# Reading a Nanobody Interface on Acyl Carrier Protein

The target was an acyl carrier protein from *Micromonospora*, one of a family of small helical proteins that carry growing acyl chains during biosynthesis. The binder was a nanobody, a single antibody domain that makes contact mainly through three loops, CDR1 to CDR3. These structures and binding effects were all calculated; nothing was measured in a laboratory.

Target sequence: MELAETLREAVAMLVMTEPEEIGLDTSFAELGVDSLGRLELIALVEQHLGRILPENQTPELDTINEVVKFAESLAAA

Starting nanobody sequence: QVQLQESGGGLVQPGGSLRLSCAASGDTSNIRVMGWYRQAPGHQRELVAVKFLFMLPRYTESVKGRFTISRDNARKMVYLQMNSLKPEDTAVYYCNARQRRGKGRAAEDYDYWGQGTQVTVSS

Backbone model:
Amino acid sequence: MELAETLREAVAMLVMTEPEEIGLDTSFAELGVDSLGRLELIALVEQHLGRILPENQTPELDTINEVVKFAESLAAA
Amino acid sequence: QVQLQESGGGLVQPGGSLRLSCAASGDTSNIRVMGWYRQAPGHQRELVAVKFLFMLPRYTESVKGRFTISRDNARKMVYLQMNSLKPEDTAVYYCNARQRRGKGRAAEDYDYWGQGTQVTVSS
């Protein structure tokens, strides 16, 4: 449903914990999301937007909320 | 700790189709990647296709457009639909699963392999 919840559940799967323990403003490094995990999250954003994101043009995004704000900015464009 | 069992191999004519299945059992938590590799006599094992949790699958060039990997995460299954088979596809096909164990920066990936299933494409 909401992208933030989708990403929270995905991060929980990636780092082997419960979604309730995933802070939306906690850094990915602190959550334990590695480079493969970040690529998986970008894939979910691409699915949400219905478009491919160039990997070398994705801004540095460090939290779920930052990813959501980035996705919302692209949807509005 | 993860056990993989392939099925669906066999003998088929050029142009035919086969669907391979691989079931994961045991401690199947946090399987990050599942995939198919193949090994022909006299050759090294090579990647055929991989499926991630969320990312689009990747394929070796020689099978693009002909093979489709899919994954049922709830049932811990991975499938390989092989269409337009060629004699060059003859090989033993192995299922692979990569499981992440541990947390944070101490986490490591472990690979598990099935026993393989023979695919023979012969006129």

Residues are numbered sequentially along each chain, not by an antibody scheme.

The site combined a greasy helical surface (A10, M13, L36, L39, A43 and L44 of the target) with two acidic residues, E40 and D34. Target M16 sat in a loop at the edge. In the starting model, binder CDR2 covered the greasy helices: F52 lay against L36, F54 against A10, M13, E40 and L44, and M55 against L39, E40 and A43. The backbones of L53, F54 and M55 hydrogen-bonded to E40, and that of F54 also to Q47. Binder R32 (CDR1) and R100 (CDR3) formed salt bridges with D34. This was the first lead.

## 1. F52Y and F54L

Both changes fell in CDR2. F52 rested on target L36, while F54 covered A10, M13, E40 and L44.

Once F52Y and F54L were introduced together, the predicted interaction weakened greatly, and the current lead stayed in place. The mutant had no reliably modelled contacts. Leucine is smaller than phenylalanine and has no ring, which may have cost coverage, but the pair cannot be separated.

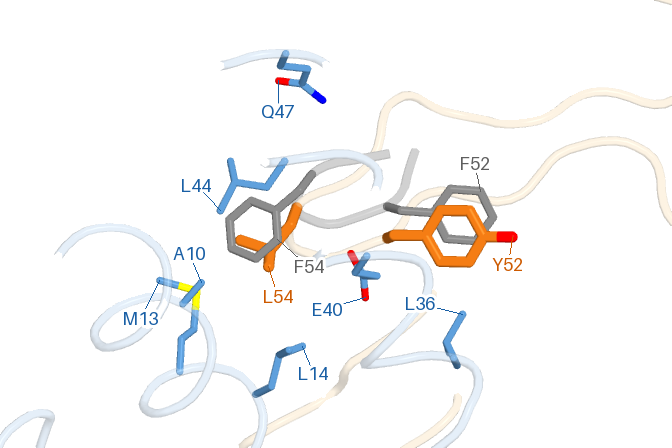
Close-up of F54L and F52Y near target residues A10, M13, L36, E40 and L44, with old side chains gray, new ones orange and the target's residues blue. The close-ups each come from a single predicted structure, whose polar contacts are dashed; the text follows the consensus of the predictions, so the two can differ.

## 2. R100T

R100, in CDR3, formed a salt bridge with target D34. This change put a short, uncharged threonine there.

I'd call R100T a predicted loser for binding the target, by a plain margin; the lead was unchanged. The model did not place T100 dependably. The likely reason is the lost positive charge opposite D34.

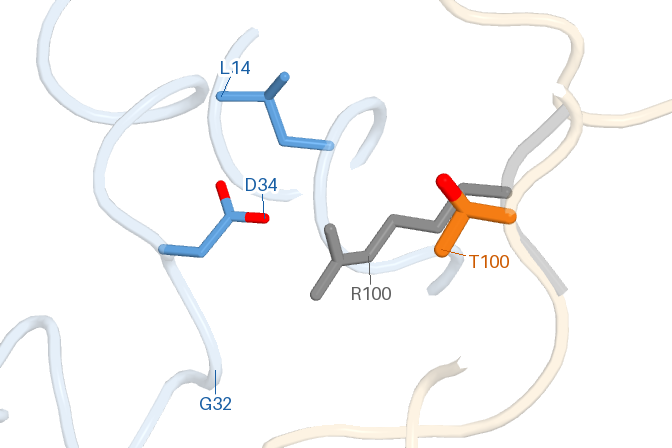
Close-up of R100T near target residues L14, G32 and D34.

## 3. R32S and F54L

R32, in CDR1, paired with target D34 and also lay along L36. F54 held its place over A10, M13, E40 and L44. This mutant changed both.

The predicted change in binding for R32S with F54L was a large decrease, so the lead stood. Neither new residue had a trustworthy position. Serine cannot supply arginine's charge, and leucine is smaller than phenylalanine; either loss could have contributed.

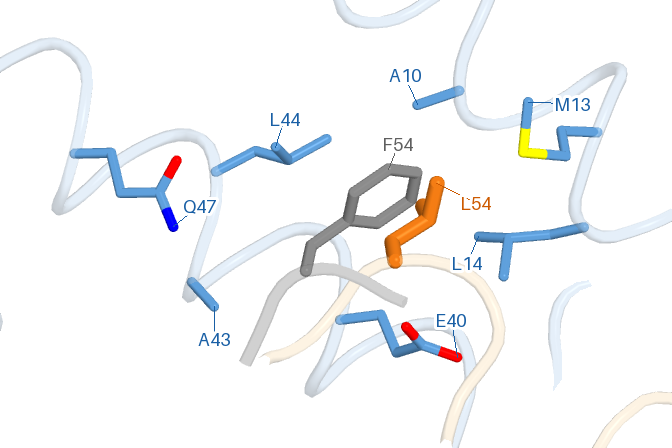
Close-up of F54L near target residues A10, M13, E40, A43 and L44.

## 4. N30D

N30, in CDR1, touched target M16. The change swapped a neutral side chain for a negatively charged one of similar size.

Once N30D was introduced, the interaction was predicted to weaken plainly, and the lead was kept. No dependable contact could be read for D30. A negative charge probably had little to gain beside a nonpolar methionine.

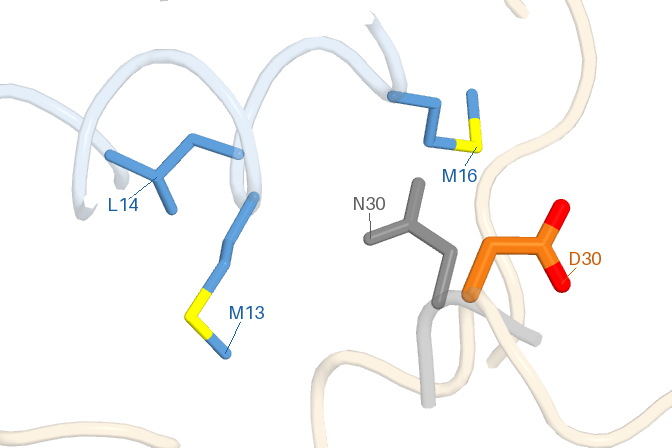
Close-up of N30D near target residues M13, L14 and M16.

## 5. R100M

This change returned to R100 and its salt bridge with target D34. Methionine is long, like arginine, but carries no charge.

I'd call R100M a loser for binding the target, as predicted, again by a plain margin. The lead did not change. The model was unsure where M100 sat. With much of the length kept and the charge gone, the result fits the idea that charge mattered here.

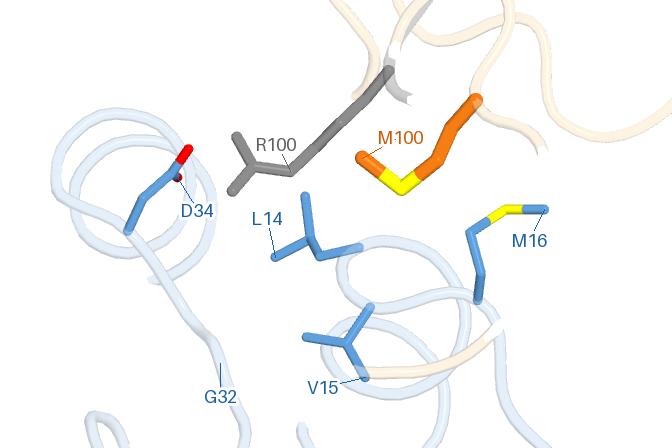
Close-up of R100M near target residues L14, V15, M16, G32 and D34.

## 6. N30W and F52R

N30 touched target M16, and F52 lay against L36. This mutant placed a large aromatic residue at the first position and a charged one at the second.

The predicted change in binding for N30W with F52R was a large decrease, and the lead remained. Neither residue was confidently placed. Losing the aromatic ring beside L36 may have hurt, but the contribution of N30W is unknown.

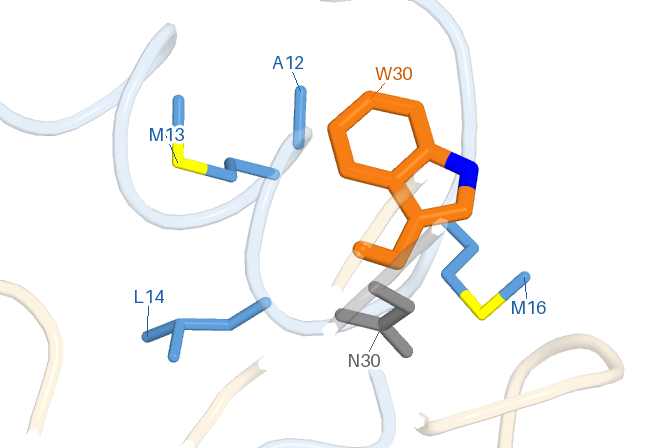
Close-up of N30W near target residues A12, M13, L14 and M16.

## 7. N30Y, M55P and A106P

N30 touched target M16. M55, in CDR2, covered L39, E40 and A43, and its backbone bonded to E40. A106, in CDR3, had no lasting contact with the target.

Once these three changes were introduced, the predicted interaction weakened greatly; the lead was retained. The new contacts could not be trusted. Proline is shorter and stiffer than methionine, which may have reduced coverage of the helix, though three changes came at once.

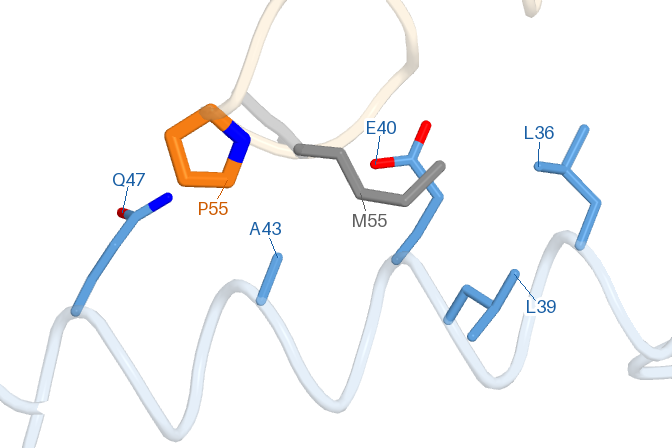
Close-up of M55P laid onto the earlier design's pose, near target residues L36, L39, E40, A43 and Q47.

## 8. N30S, M55P and K103F

N30 and M55 had the same contacts as before. K103, in CDR3, only grazed target V15, M16 and T17.

I'd call this trio a predicted loser for binding the target, by a large margin, so the lead held. No contact was modelled with confidence. M55P again replaced a long, flexible side chain with a short, stiff one, but its share of the loss cannot be isolated.

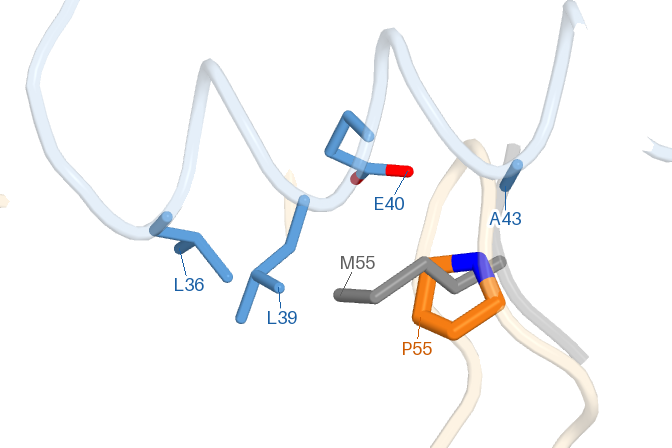
Close-up of M55P laid onto the earlier design's pose, near target residues L36, L39, E40 and A43.

## 9. R32F

R32 paired with target D34 and lay along L36. Phenylalanine could in principle still meet the leucine, but not the acid's charge.

The predicted change in binding for R32F was a large decrease. The lead was not replaced. F32 had no dependable position in the model. Since this change stood alone, the loss points to R32 itself, most likely to its positive charge.

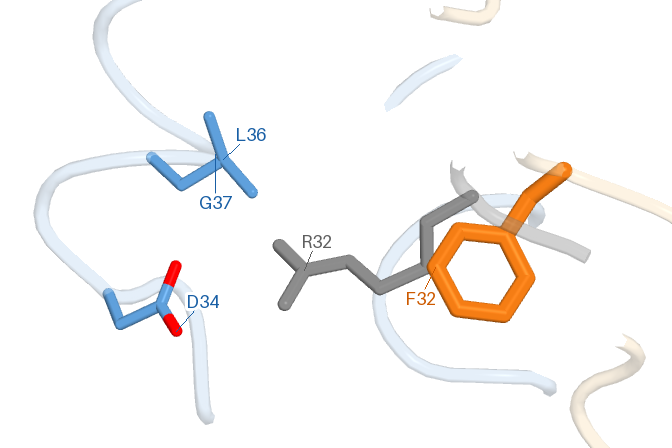
Close-up of R32F near target residues D34, L36 and G37.

## 10. F54L and K103T

F54 covered target A10, M13, E40 and L44, while K103 made only slight contact with V15, M16 and T17.

Once F54L and K103T were introduced, the interaction was predicted to weaken greatly, and the lead carried on. The model gave no reliable contacts. The smaller, ringless leucine is a plausible cause, but K103T was not tested alone.

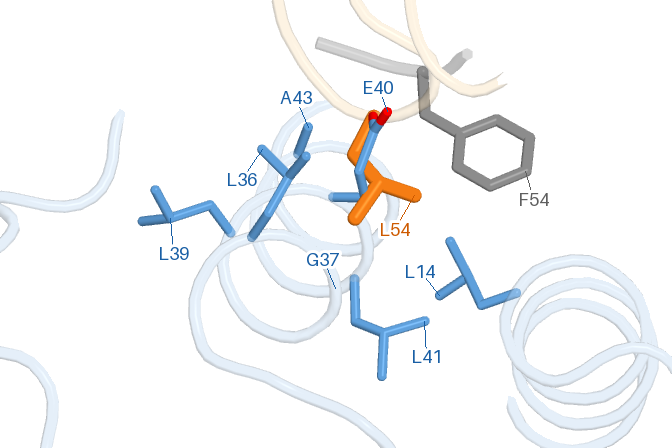
Close-up of F54L laid onto the earlier design's pose, near target residues L14, L36, L39, E40 and A43.

## 11. F54W

This change again replaced F54, which sat on A10, M13, E40 and L44 of the target, with its backbone bonded to E40 and Q47. Tryptophan is aromatic too, but larger.

I'd call F54W a predicted winner for binding the target, by a plain margin; this mutant became the current lead. W54 kept every earlier contact and added target L14. Binder S29 also reached M16. The larger aromatic surface probably suited this greasy patch.

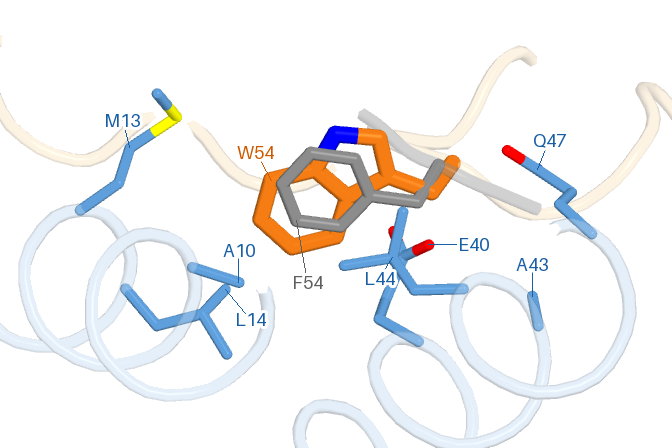
Close-up of F54W near target residues A10, M13, L14, E40 and L44.

## 12. L53T, R98I and A107G

L53, in CDR2, contributed a backbone hydrogen bond to target E40. R98 and A107, both in CDR3, had no lasting target contact.

The predicted change in binding for the three together was a plain increase, and this mutant became the current lead. T53 kept the backbone bond to E40. R100 gave up its salt bridge with D34, while its side chain gained hydrogen bonds to the backbones of L14 and G32. The backbones of binder G104 and target V15 also bonded. These new bonds may explain the gain, but no single change can be credited.

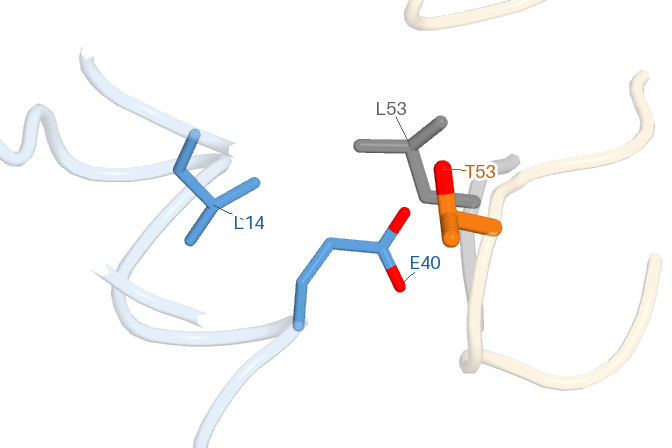
Close-up of L53T near target residues L14 and E40.

## 13. T53Y

T53 held its backbone bond to target E40. This change put a bulky aromatic side chain at that position.

Once T53Y was introduced, the predicted interaction weakened greatly, leaving the lead as it was. Y53 lay against M13, but the bond to E40 was gone. The binder shifted, and R100 lost its bond to the backbone of L14. Tyrosine's bulk probably did not fit here.

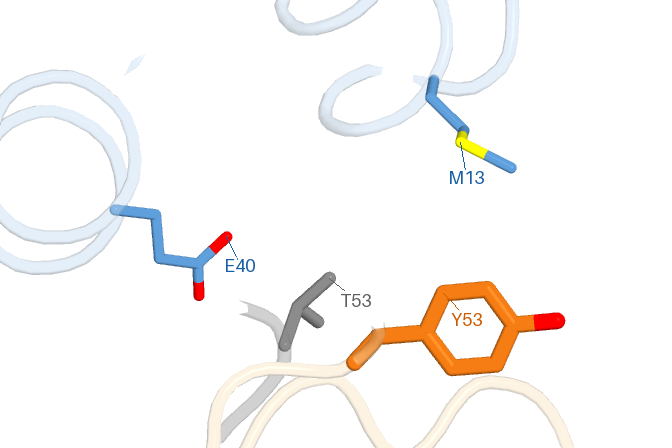
Close-up of T53Y near target residues M13 and E40.

## 14. R100Y

In the current lead, the R100 side chain hydrogen-bonded to the backbones of target L14 and G32 and rested on V15. Tyrosine is polar and aromatic, but uncharged.

I'd call R100Y a predicted loser for binding the target, by a large margin, so the lead stayed. Y100 touched V15 and M16, but the bonds to L14 and G32 were absent. Greasy contact apparently did not make up for arginine's polar ones.

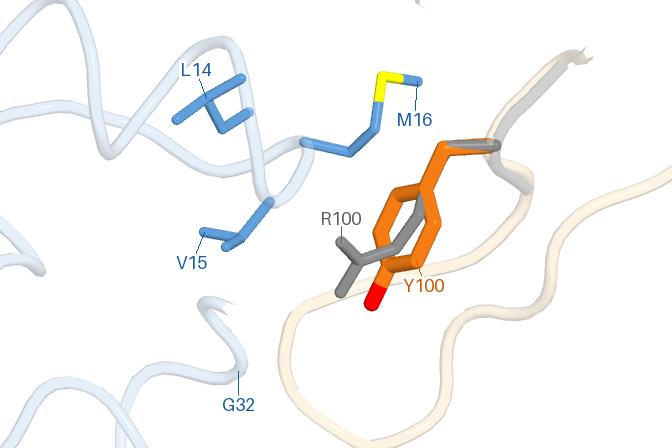
Close-up of R100Y near target residues L14, V15, M16 and G32.

## 15. T53R and M55V

T53 offered its backbone bond to target E40. M55 covered L39, E40 and A43, with a backbone bond to E40 as well.

The predicted change in binding for T53R with M55V was a large decrease, and the lead survived. Neither residue was placed reliably. Valine is shorter than methionine and may have covered less of the helix, but the effect of T53R is mixed in.

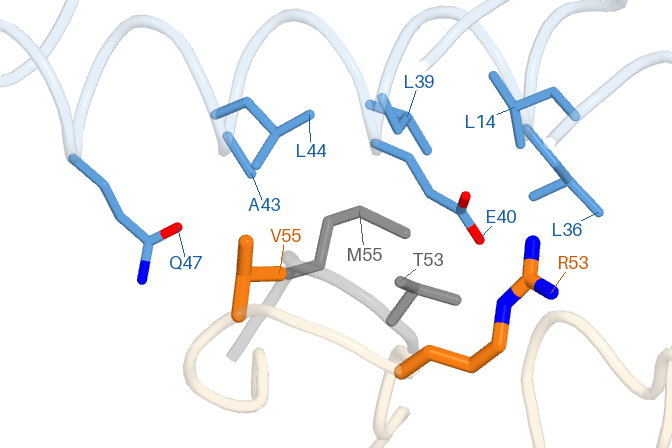
Close-up of M55V and T53R near target residues L36, L39, E40, A43 and L44.

## 16. N30G and G104L

N30 touched target M16. G104, in CDR3, shared a backbone hydrogen bond with V15 and had no side chain to add.

Once N30G and G104L were introduced, the interaction was predicted to strengthen plainly, and this mutant became the current lead. G30 had only a faint contact with M16. L104 kept the bond to V15 and now covered V15, T17 and L31. That added nonpolar contact probably helped, though the two changes were not tested apart.

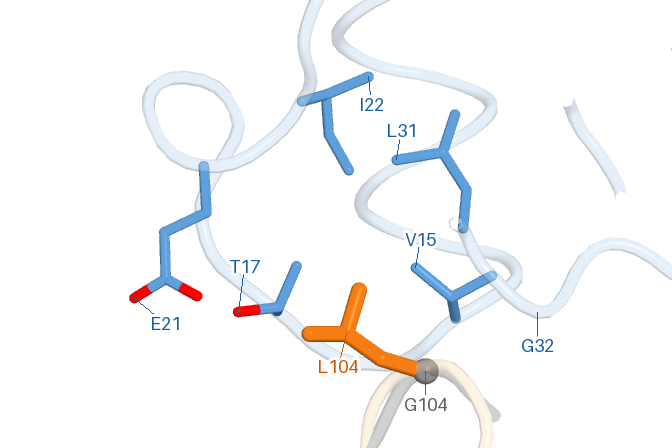
Close-up of G104L near target residues V15, T17, E21, I22 and L31.

## 17. R32S, T53I and G102P

R32 paired with target D34 and lay along L36. T53 had its backbone bond to E40, and G102, in CDR3, made slight contact with V15 and M16.

I'd call this trio a predicted loser for binding the target, by a large margin; the lead was unchanged. S32 had no lasting contact. I53 kept the bond to E40 and touched M13, while P102 touched M16. R100 regained its salt bridge with D34 but lost its bond to L14 and its contacts with V15 and M16. Losing R32's charge is one likely cause among three changes.

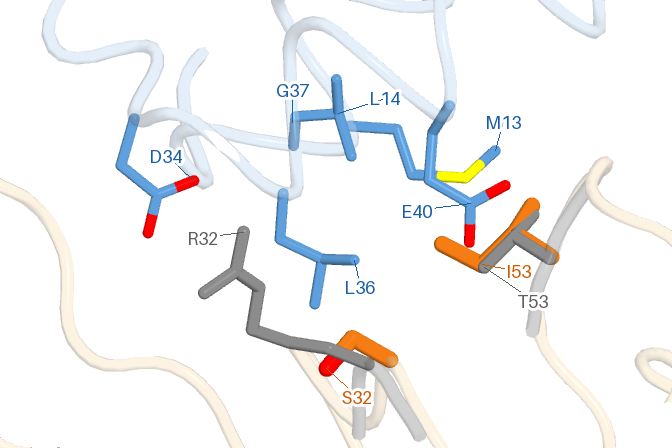
Close-up of T53I and R32S near target residues M13, D34, L36 and E40.

## The final design

The overall best was the mutant with N30G and G104L, which also carried F54W, L53T, R98I and A107G. Its predicted binding was far better than the starting design's, and its interface was modelled with confidence.

Final nanobody sequence: QVQLQESGGGLVQPGGSLRLSCAASGDTSGIRVMGWYRQAPGHQRELVAVKFTWMLPRYTESVKGRFTISRDNARKMVYLQMNSLKPEDTAVYYCNAIQRRGKLRAGEDYDYWGQGTQVTVSS

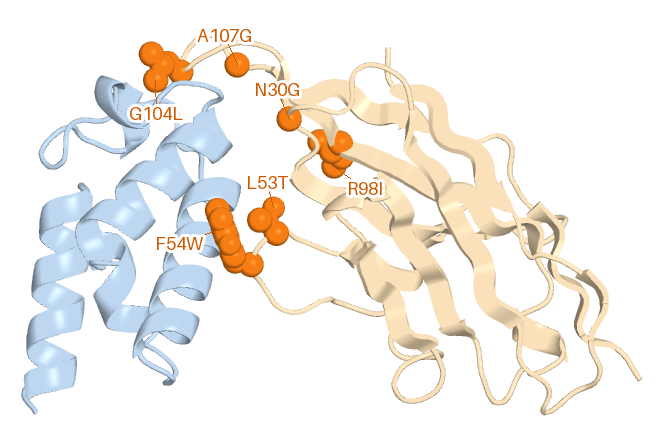
The whole final complex, with the target pale blue, the binder pale orange and the side chains that differ from the start shown as orange spheres.

## What this target wants from a binder

The predictions favor a large aromatic residue at binder position 54, over target A10, M13, L14 and L44. Tryptophan was predicted to beat phenylalanine on its own, while leucine appeared only in losing combinations.

They favor arginine at 32, facing D34 and L36; phenylalanine alone was much worse. They also favor arginine at 100. Threonine, methionine and tyrosine each lost there, whether the arginine was paired with D34 or bonded to the backbones of L14 and G32.

At 55, a long nonpolar side chain seems best for L39 and A43. Proline and valine fared badly, though always alongside other changes. Phenylalanine at 52, against L36, is also worth keeping, with the same caution. At 53, threonine served well and tyrosine alone did not; arginine and isoleucine were tried only in combinations. At 104, leucine's contact with V15, T17 and L31 looks useful, but it arrived together with N30G.

Position 30 is less clear. Aspartate alone was predicted to be worse, and glycine was tolerated in a winning pair. K103 was never tested by itself.

In short, the predictions advise against giving up positive charge near D34, shrinking the side chains over the greasy helices, or adding tyrosine's bulk at 53. One point remains untested: binder D109 sits near target D34, where two like charges may repel.